# Substitutions in a minibinder against a Methylobacterium glycoside hydrolase

The surface covered by the binder was largely helical, with exposed hydrophobic side chains interspersed among acidic and basic ones. It belonged to a glycoside hydrolase family protein from an unclassified Methylobacterium, possibly a single domain of it. All structures and binding outcomes described here were computed, and none was measured.

Target sequence: MLVKALGEFAGASVEKCITREILDPTYVAFLDLAYNIGSGAFCRSTVVRKFNAGDRRGACDALLLFNKAGGKVIPGLTARRERERALCLKGI

Starting design, a 76-residue minibinder: MYSDEEQERIFSPVVKKLVREARKRGEDPSLATYESEVDGRPVSIIILRNSSGSYDFLARFNDRPSDPFIGEVEVQ

The two are predicted to dock like this:
């Protein structure tokens, strides 16, 4: 387990809801999303549902859905989700 | 707060330095976590080595709630 890499980012919460083997690039992208939206929201997300169903690419694509705050599309979130998706795809 | 562009300017040189320092120690791990400082503020950085020879990173300030920054650098 990557305890040293996870300690500063509280990655244990991401691991609790992921049920399939996950490679490091995808894991770090999910870690970034989970810090941004909260681990509870992450675990209930379409991202986790698709990943756990084996749809790894669909999970990476679903990251783009999280581009709003307060019901408004936030351009900075869109750019961040695109960077997360690019990283996510490196681990599928 | 820092914009995405400002965060890239701030973190990219730090990541490059950390990678170069690790290489001097004979290390180039595929995944590593580092602690450093920017403007006197503690930061935590995850660095991933890509198959293409570049590095992805996730960096955050630890002294207050803040979103991490995700970026990519090449180190020569």
């Amino acid at each position: 387990m990557l305890v040293k890499a996870l300690g500063e980012f509280a990655g244990a919460s991401v691991e609790k809801c992921i049920t399939r083997e996950i490679l490091d690039p995808t894991y770090v992208a999910f870690l970034d999303l989970a810090y941004n939206i909260g681990s509870g929201a992450f675990c209930r997300s379409t991202v986790v549902r698709k990943f756990n169903a084996g749809d790894r690419r669909g999970a990476c694509d679903a990251l783009l859905l999280f581009n709003k705050a307060g019901g408004k599309v936030i351009p900075g979130l869109t750019a961040r989700r695109e960077r997360e998706r690019a990283l996510c795809l490196k681990g599928i | 707060m820092y914009s995405d562009e400002e965060q890239e300017r701030i973190f990219s040189p730090v990541v490059k330095k950390l990678v170069r320092e690790a290489r001097k120690r004979g290390e180039d791990p595929s995944l590593a976590t580092y602690e450093s400082e920017v403007d006197g503020r503690p930061v935590s950085i995850i660095i991933l080595r890509n198959s293409s020879g570049s590095y992805d990173f996730l960096a955050r300030f630890n002294d207050r709630p803040s979103d991490p920054f995700i970026g990519e650098v090449e180190v020569q």

The starting design laid a four-stranded sheet against the target. Binder Leu48 and Leu58 covered the region around target Val28, while Ile70 lay along target Arg83, Glu84 and Leu87. Binder Asp56 and Glu72 formed salt bridges with target Lys90. Each variant was made from the current lead, the best design up to that point, and compared with it.

## The sheet face and its adjoining loops

In the model, S44Y/L48M/F69Y rendered the binder far less sticky toward the target. Binder Ser44 had hydrogen-bonded to target Glu8, Leu48 had rested against Asp24, Val28 and Leu87, and Phe69 had grazed Arg83. The variant could not be placed reliably on the target, and the loss could not be assigned to any one substitution.

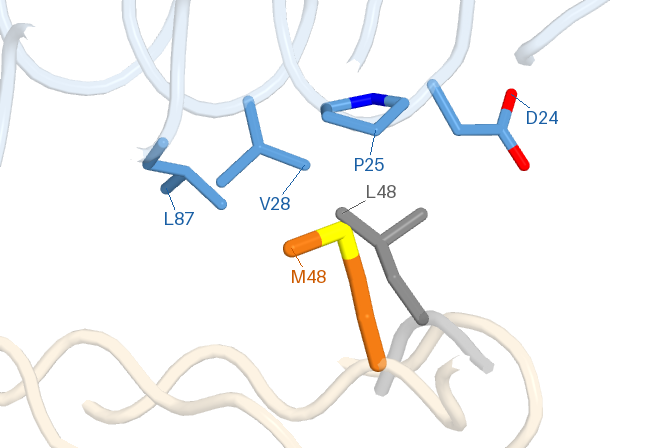
L48M near target Asp24, Pro25, Val28 and Leu87, with the old side chain gray, the new one orange and target residues blue. These views use one predicted model apiece and draw its polar contacts as dashes; some don't hold up in repeat predictions, and the text doesn't count them.

According to the prediction, L31F/R60Q/N62D bound worse than the current lead. On the first strand, Phe31 exchanged the leucine's contact with target Leu2 for Tyr27 and Val28, keeping Asp24. Binder residue 60 moved from target Phe9 to Tyr35, and Asp62 met Val3. The whole binder shifted and Leu48 lost target Leu87, so the new contacts may have reflected displacement more than improved fit.

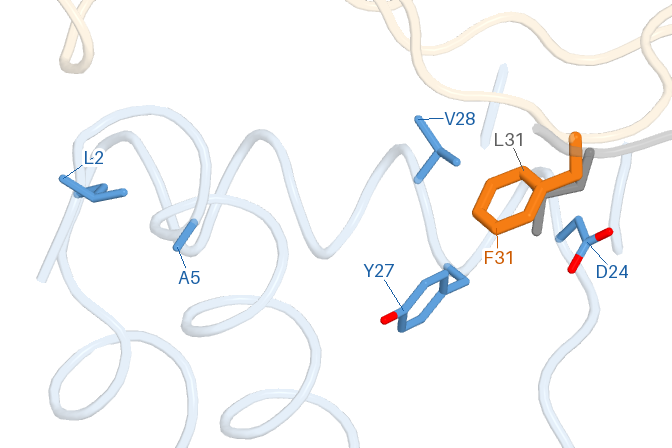
L31F with target Leu2, Ala5, Asp24, Tyr27 and Val28.

Engineered into the current lead, D28N/S66P/P68T was predicted to tighten binding greatly. On the fourth strand, Pro68 had touched target Phe9 and Tyr35 and made a backbone hydrogen bond to Arg80. Thr68 kept Tyr35 and hydrogen-bonded to both Asp32 and Arg80, while Pro66 in the preceding loop added a backbone bond to Arg80. Residue 28 made no lasting contact in either form. A small hydroxyl-bearing residue plausibly suited this charged site, although its contribution was not isolated. All three substitutions were carried forward.

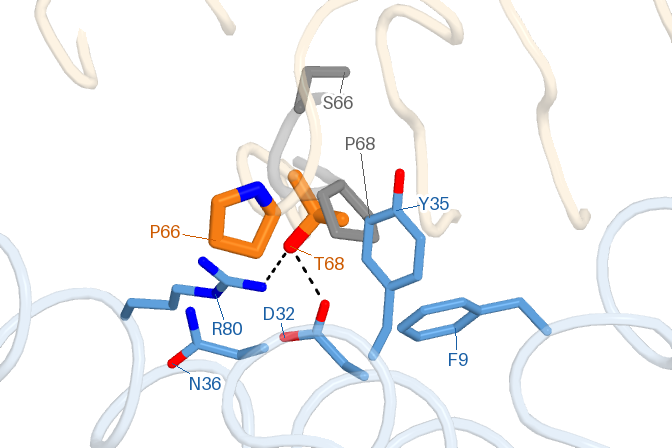
P68T and S66P with target Phe9, Asp32, Tyr35, Asn36 and Arg80.

A32K made the modelled binder less sticky. Neither alanine nor lysine at this first-strand position engaged the target consistently, so the contacts did not explain the loss.

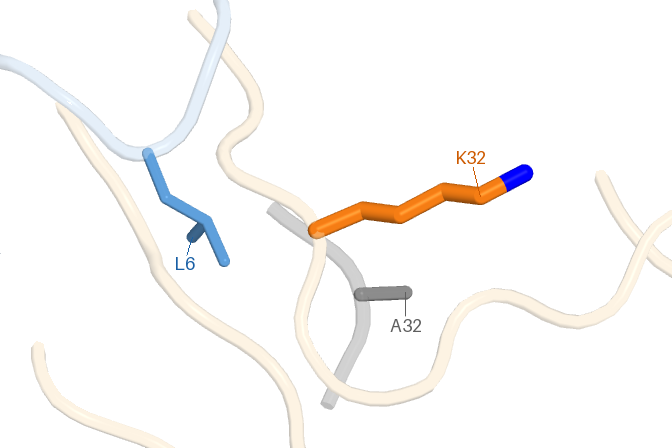
A32K with target Leu6.

The L48A/E72M variant was predicted to bind far worse than the current lead, and no dependable complex emerged. Binder Leu48, on the second strand, had covered target Asp24, Pro25 and Val28, which alanine would be too short to do. Methionine could not reproduce the salt bridge from Glu72 to target Lys90. Either loss might have been responsible.

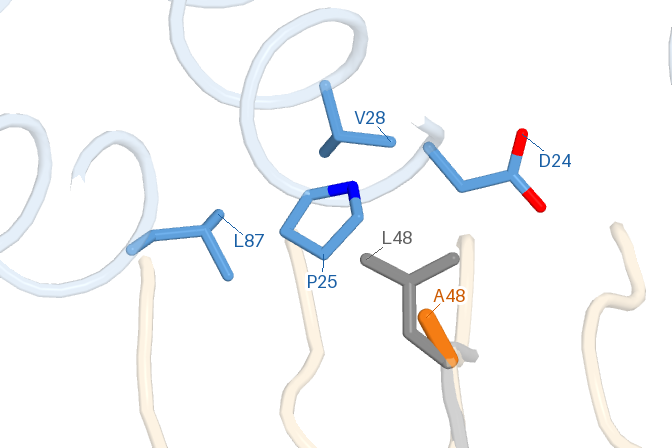
L48A, laid onto the earlier design's pose, with target Asp24, Pro25, Val28 and Leu87.

Introduced together, D4Y/D56V/R60Y sharply loosened computed binding and left the binder's position uncertain. In the current lead, Asp4 paired with target Arg83, Asp56 paired with Lys90, and Arg60 lay against Tyr35 and hydrogen-bonded to it. Removing three charged side chains, two of them in salt bridges, probably cost much of the electrostatic match.

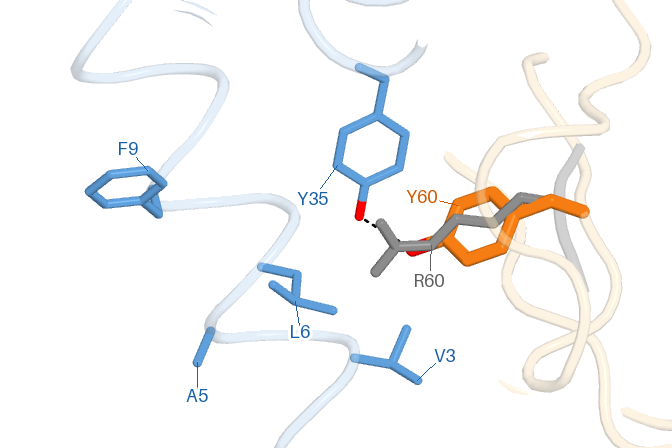
R60Y with target Val3, Ala5, Leu6, Phe9 and Tyr35.

## The binder's helix and the outer strands

In the prediction, Q7N/L31G rendered the binder stickier. Asn7, in the binder's helix, brushed target Arg80, whereas glutamine had made no stable contact. Gly31 gave up the leucine's contact with target Asp24 and only skimmed Leu2. Less bulk at this edge may have let the sheet settle more closely, but the two substitutions were not separated. Both entered the current lead.

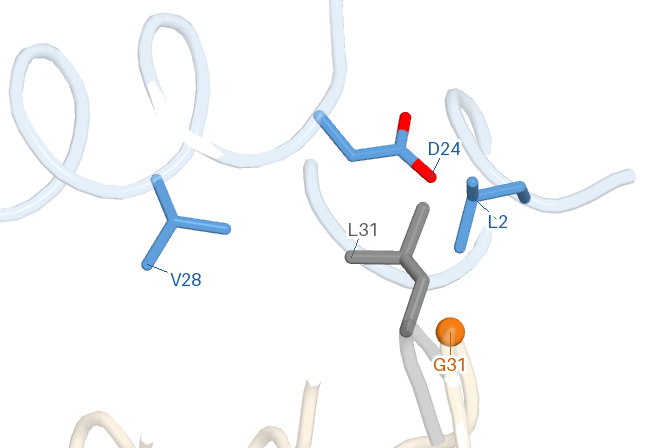
L31G with target Leu2, Asp24 and Val28.

According to the model, Y2Q/I70F bound far worse. Gln2 lacked the backbone hydrogen bond that binder Tyr2 had made to target Arg80. Phe70 still touched target Asp32, Arg83 and Glu84, but lost the isoleucine's contact with Leu87 and its backbone bond to Arg83. Binder Leu48 and Asp56 also lost contacts, and gains elsewhere did not compensate. The aromatic ring may have been too large for this site, although Y2Q could have contributed.

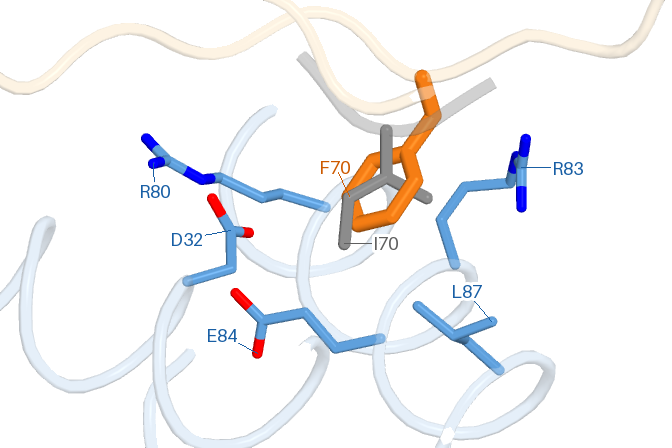
I70F with target Asp32, Arg80, Arg83, Glu84 and Leu87.

Placed in the current lead, R64N left predicted binding about the same. This loop position had no persistent target contact as either arginine or asparagine, consistent with its charge mattering little. The substitution was not retained.

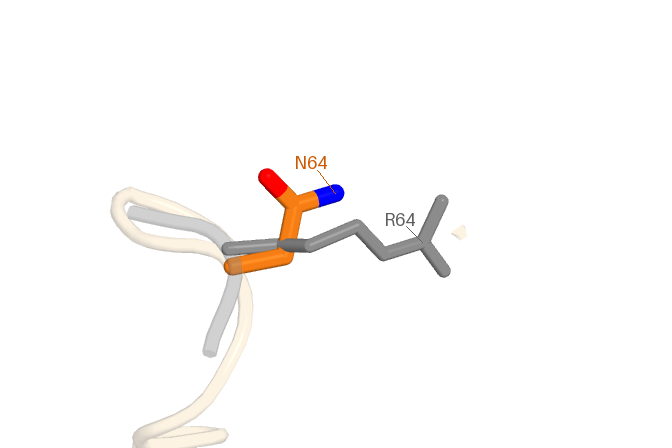
R64N, with no target residue close enough to be drawn.

E8R/A32S left the modelled binder less sticky. Binder Glu8 had lightly touched target Arg83, whereas Arg8 made no steady contact, and residue 32 again stayed out of the interface. Reversing the charge near a target arginine may have been unfavorable, but Ser32 could also have been responsible, since lysine there had lowered predicted binding without any contact.

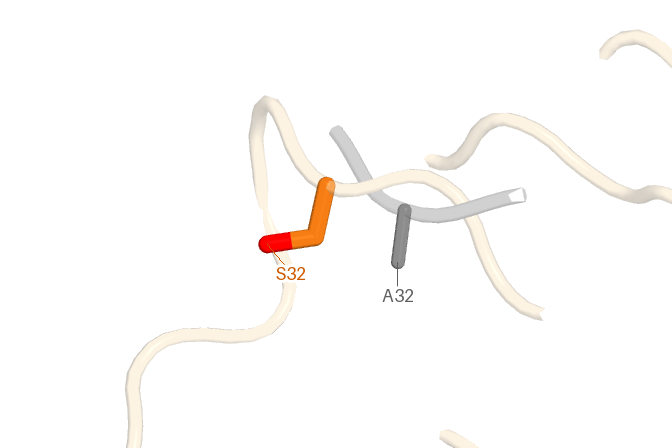
A32S, with no target residue close enough to be drawn.

## The central strands and the Arg83 region

The R60E variant was predicted to bind far worse than the current lead. On the third strand, Arg60 had lain against target Phe9 and Tyr35, whereas glutamate made only glancing contact with these and Ala10. A new salt bridge from binder Glu8 to target Arg83 did not offset the loss. Arginine's long side chain and flat, cationic tip probably suited the aromatic surface better, and nearby target Glu8 may have disfavored an acid.

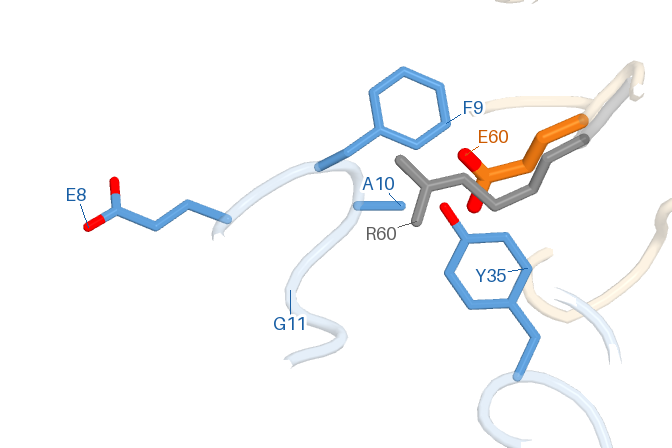
R60E with target Glu8, Phe9, Ala10, Gly11 and Tyr35.

Built into the current lead, G31A/L58I greatly loosened predicted binding. Ala31 made fuller contact with target Leu2 than glycine had, and Ile58 kept the leucine's partners, Phe9, Val28 and Asp32. Binder Pro65 even gained a backbone hydrogen bond to target Tyr35. These contacts did not account for the decline, although isoleucine's branching close to the backbone might have altered the fit.

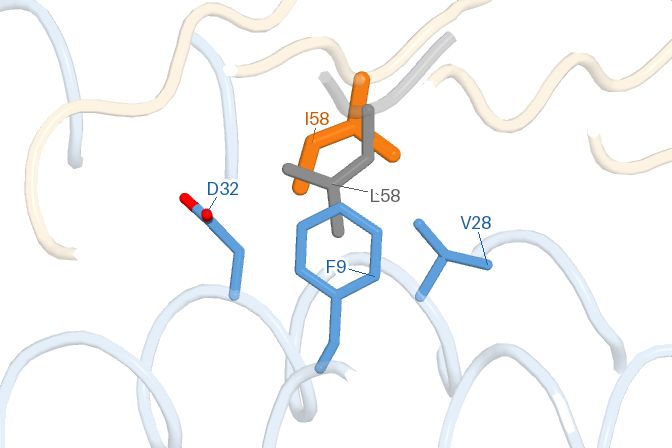
L58I with target Phe9, Val28 and Asp32.

In the calculation, I70S rendered the binder far less sticky, with no trustworthy placement on the target. Ile70 had spanned target Asp32, Arg83, Glu84 and Leu87 while its backbone bonded to Arg83. Serine could in principle make the same backbone bond, so the missing hydrophobic bulk was the likely cause.

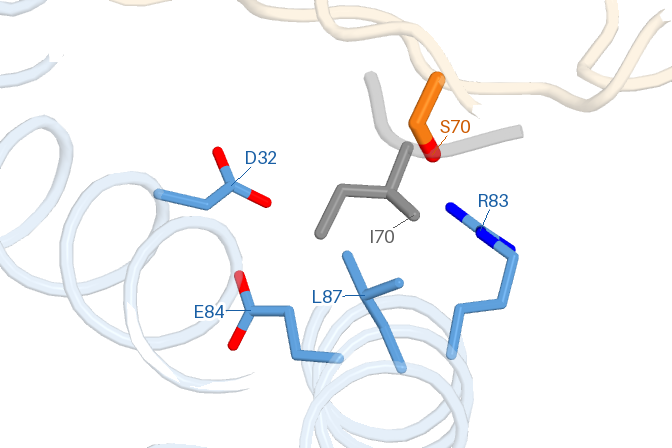
I70S with target Asp32, Arg83, Glu84 and Leu87.

According to the prediction, D4Q bound far worse. From the binder's helix, Asp4 had formed salt bridges with target Arg80 and Arg83. Gln4 still touched Arg83 and hydrogen-bonded to it, but binder Phe69 lost Arg83 and Ile70 lost Leu87. A neutral hydrogen bond was apparently a poor replacement for a negative charge between two arginines.

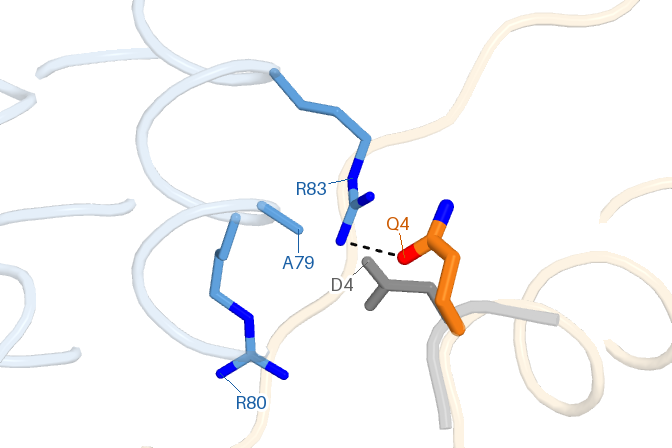
D4Q with target Ala79, Arg80 and Arg83.

Engineered into the current lead, I46F was predicted to loosen binding. Ile46, on the second strand, had touched target Leu6 and Phe9. Phenylalanine additionally reached Leu2, Ala5 and Val28, but binder Leu48 lost its own contact with Val28. The larger ring appeared to gain surface at its neighbor's expense.

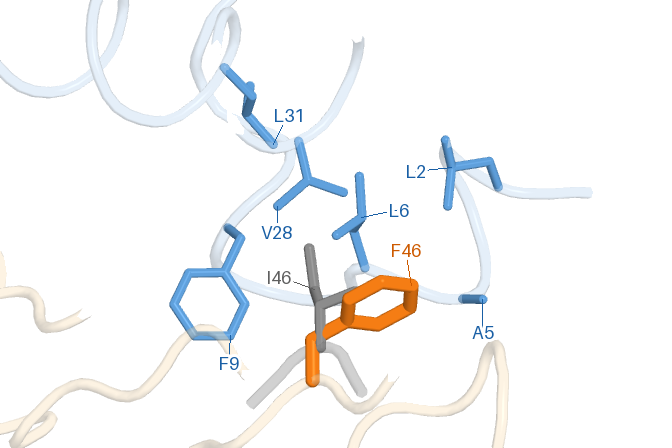
I46F with target Leu2, Ala5, Leu6, Phe9, Val28 and Leu31.

F57Y made the modelled binder stickier. Neither ring at this third-strand position was in sustained contact with the target, and binder Arg60 lost its contact with target Phe9. The contacts therefore offered no explanation, and the added hydroxyl may have acted through the binder's own fold. Tyr57 was carried forward.

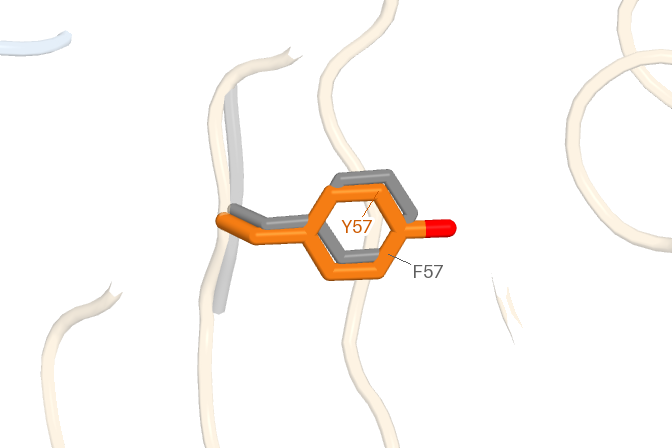
F57Y, with no target residue close enough to be drawn.

The P66Q/T68Y variant was predicted to bind far worse than the current lead, and its docking could not be established. Binder Pro66 had made a backbone bond to target Arg80, and Thr68 had linked Asp32 and Arg80 beside Tyr35. Tyrosine was probably too long to reproduce that arrangement, and glutamine may have relaxed the loop, but the effects were not separable.

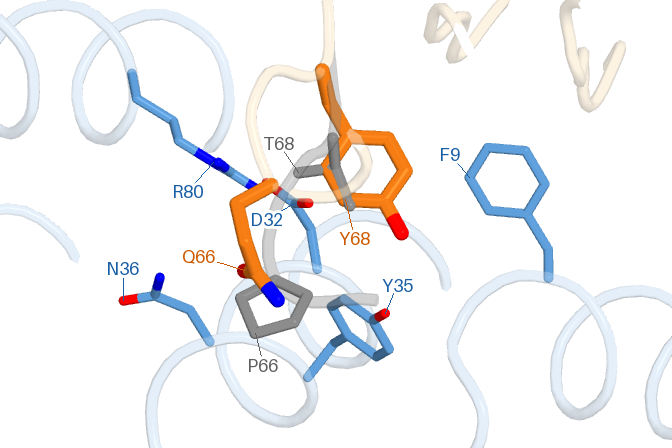
T68Y and P66Q with target Phe9, Asp32, Tyr35, Asn36 and Arg80.

## The interface as a whole

The best design carried Q7N/D28N/L31G/F57Y/S66P/P68T. It had a confidently modelled interface and was predicted to bind far better than the starting design.

Final sequence: MYSDEENERIFSPVVKKLVREARKRGENPSGATYESEVDGRPVSIIILRNSSGSYDYLARFNDRPPDTFIGEVEVQ

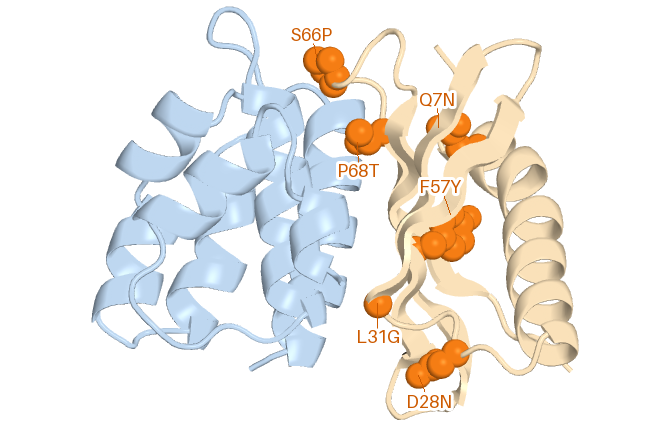
The whole final complex, with the target pale blue, the binder pale orange and side chains that differ from the start as orange spheres.

The predictions favored an aliphatic center of moderate size: binder Leu48 over target Asp24, Pro25 and Val28, Leu58 over Val28, Asp32 and Tyr35, and Ile70 against Arg83, Glu84 and Leu87. Around it they favored Asp4 paired with target Arg83 and Arg60 against Tyr35, each supported by a single substitution. Support came only from combined substitutions for the acids at binder positions 56 and 72 facing target Lys90, for Thr68 linking Asp32 and Arg80, for Pro66 beside Arg80, and for glycine at 31. Away from the contacts, Ala32 and Tyr57 were preferred for unresolved reasons.

The changes to avoid, on these predictions, were neutralizing binder Asp4, placing an acid at 60, reducing Ile70 to a small polar residue and enlarging Ile46 to phenylalanine. Aromatic residues at 68 and 70 were also suspect. Matched size and charge appeared to count for more on this surface than additional contacts did.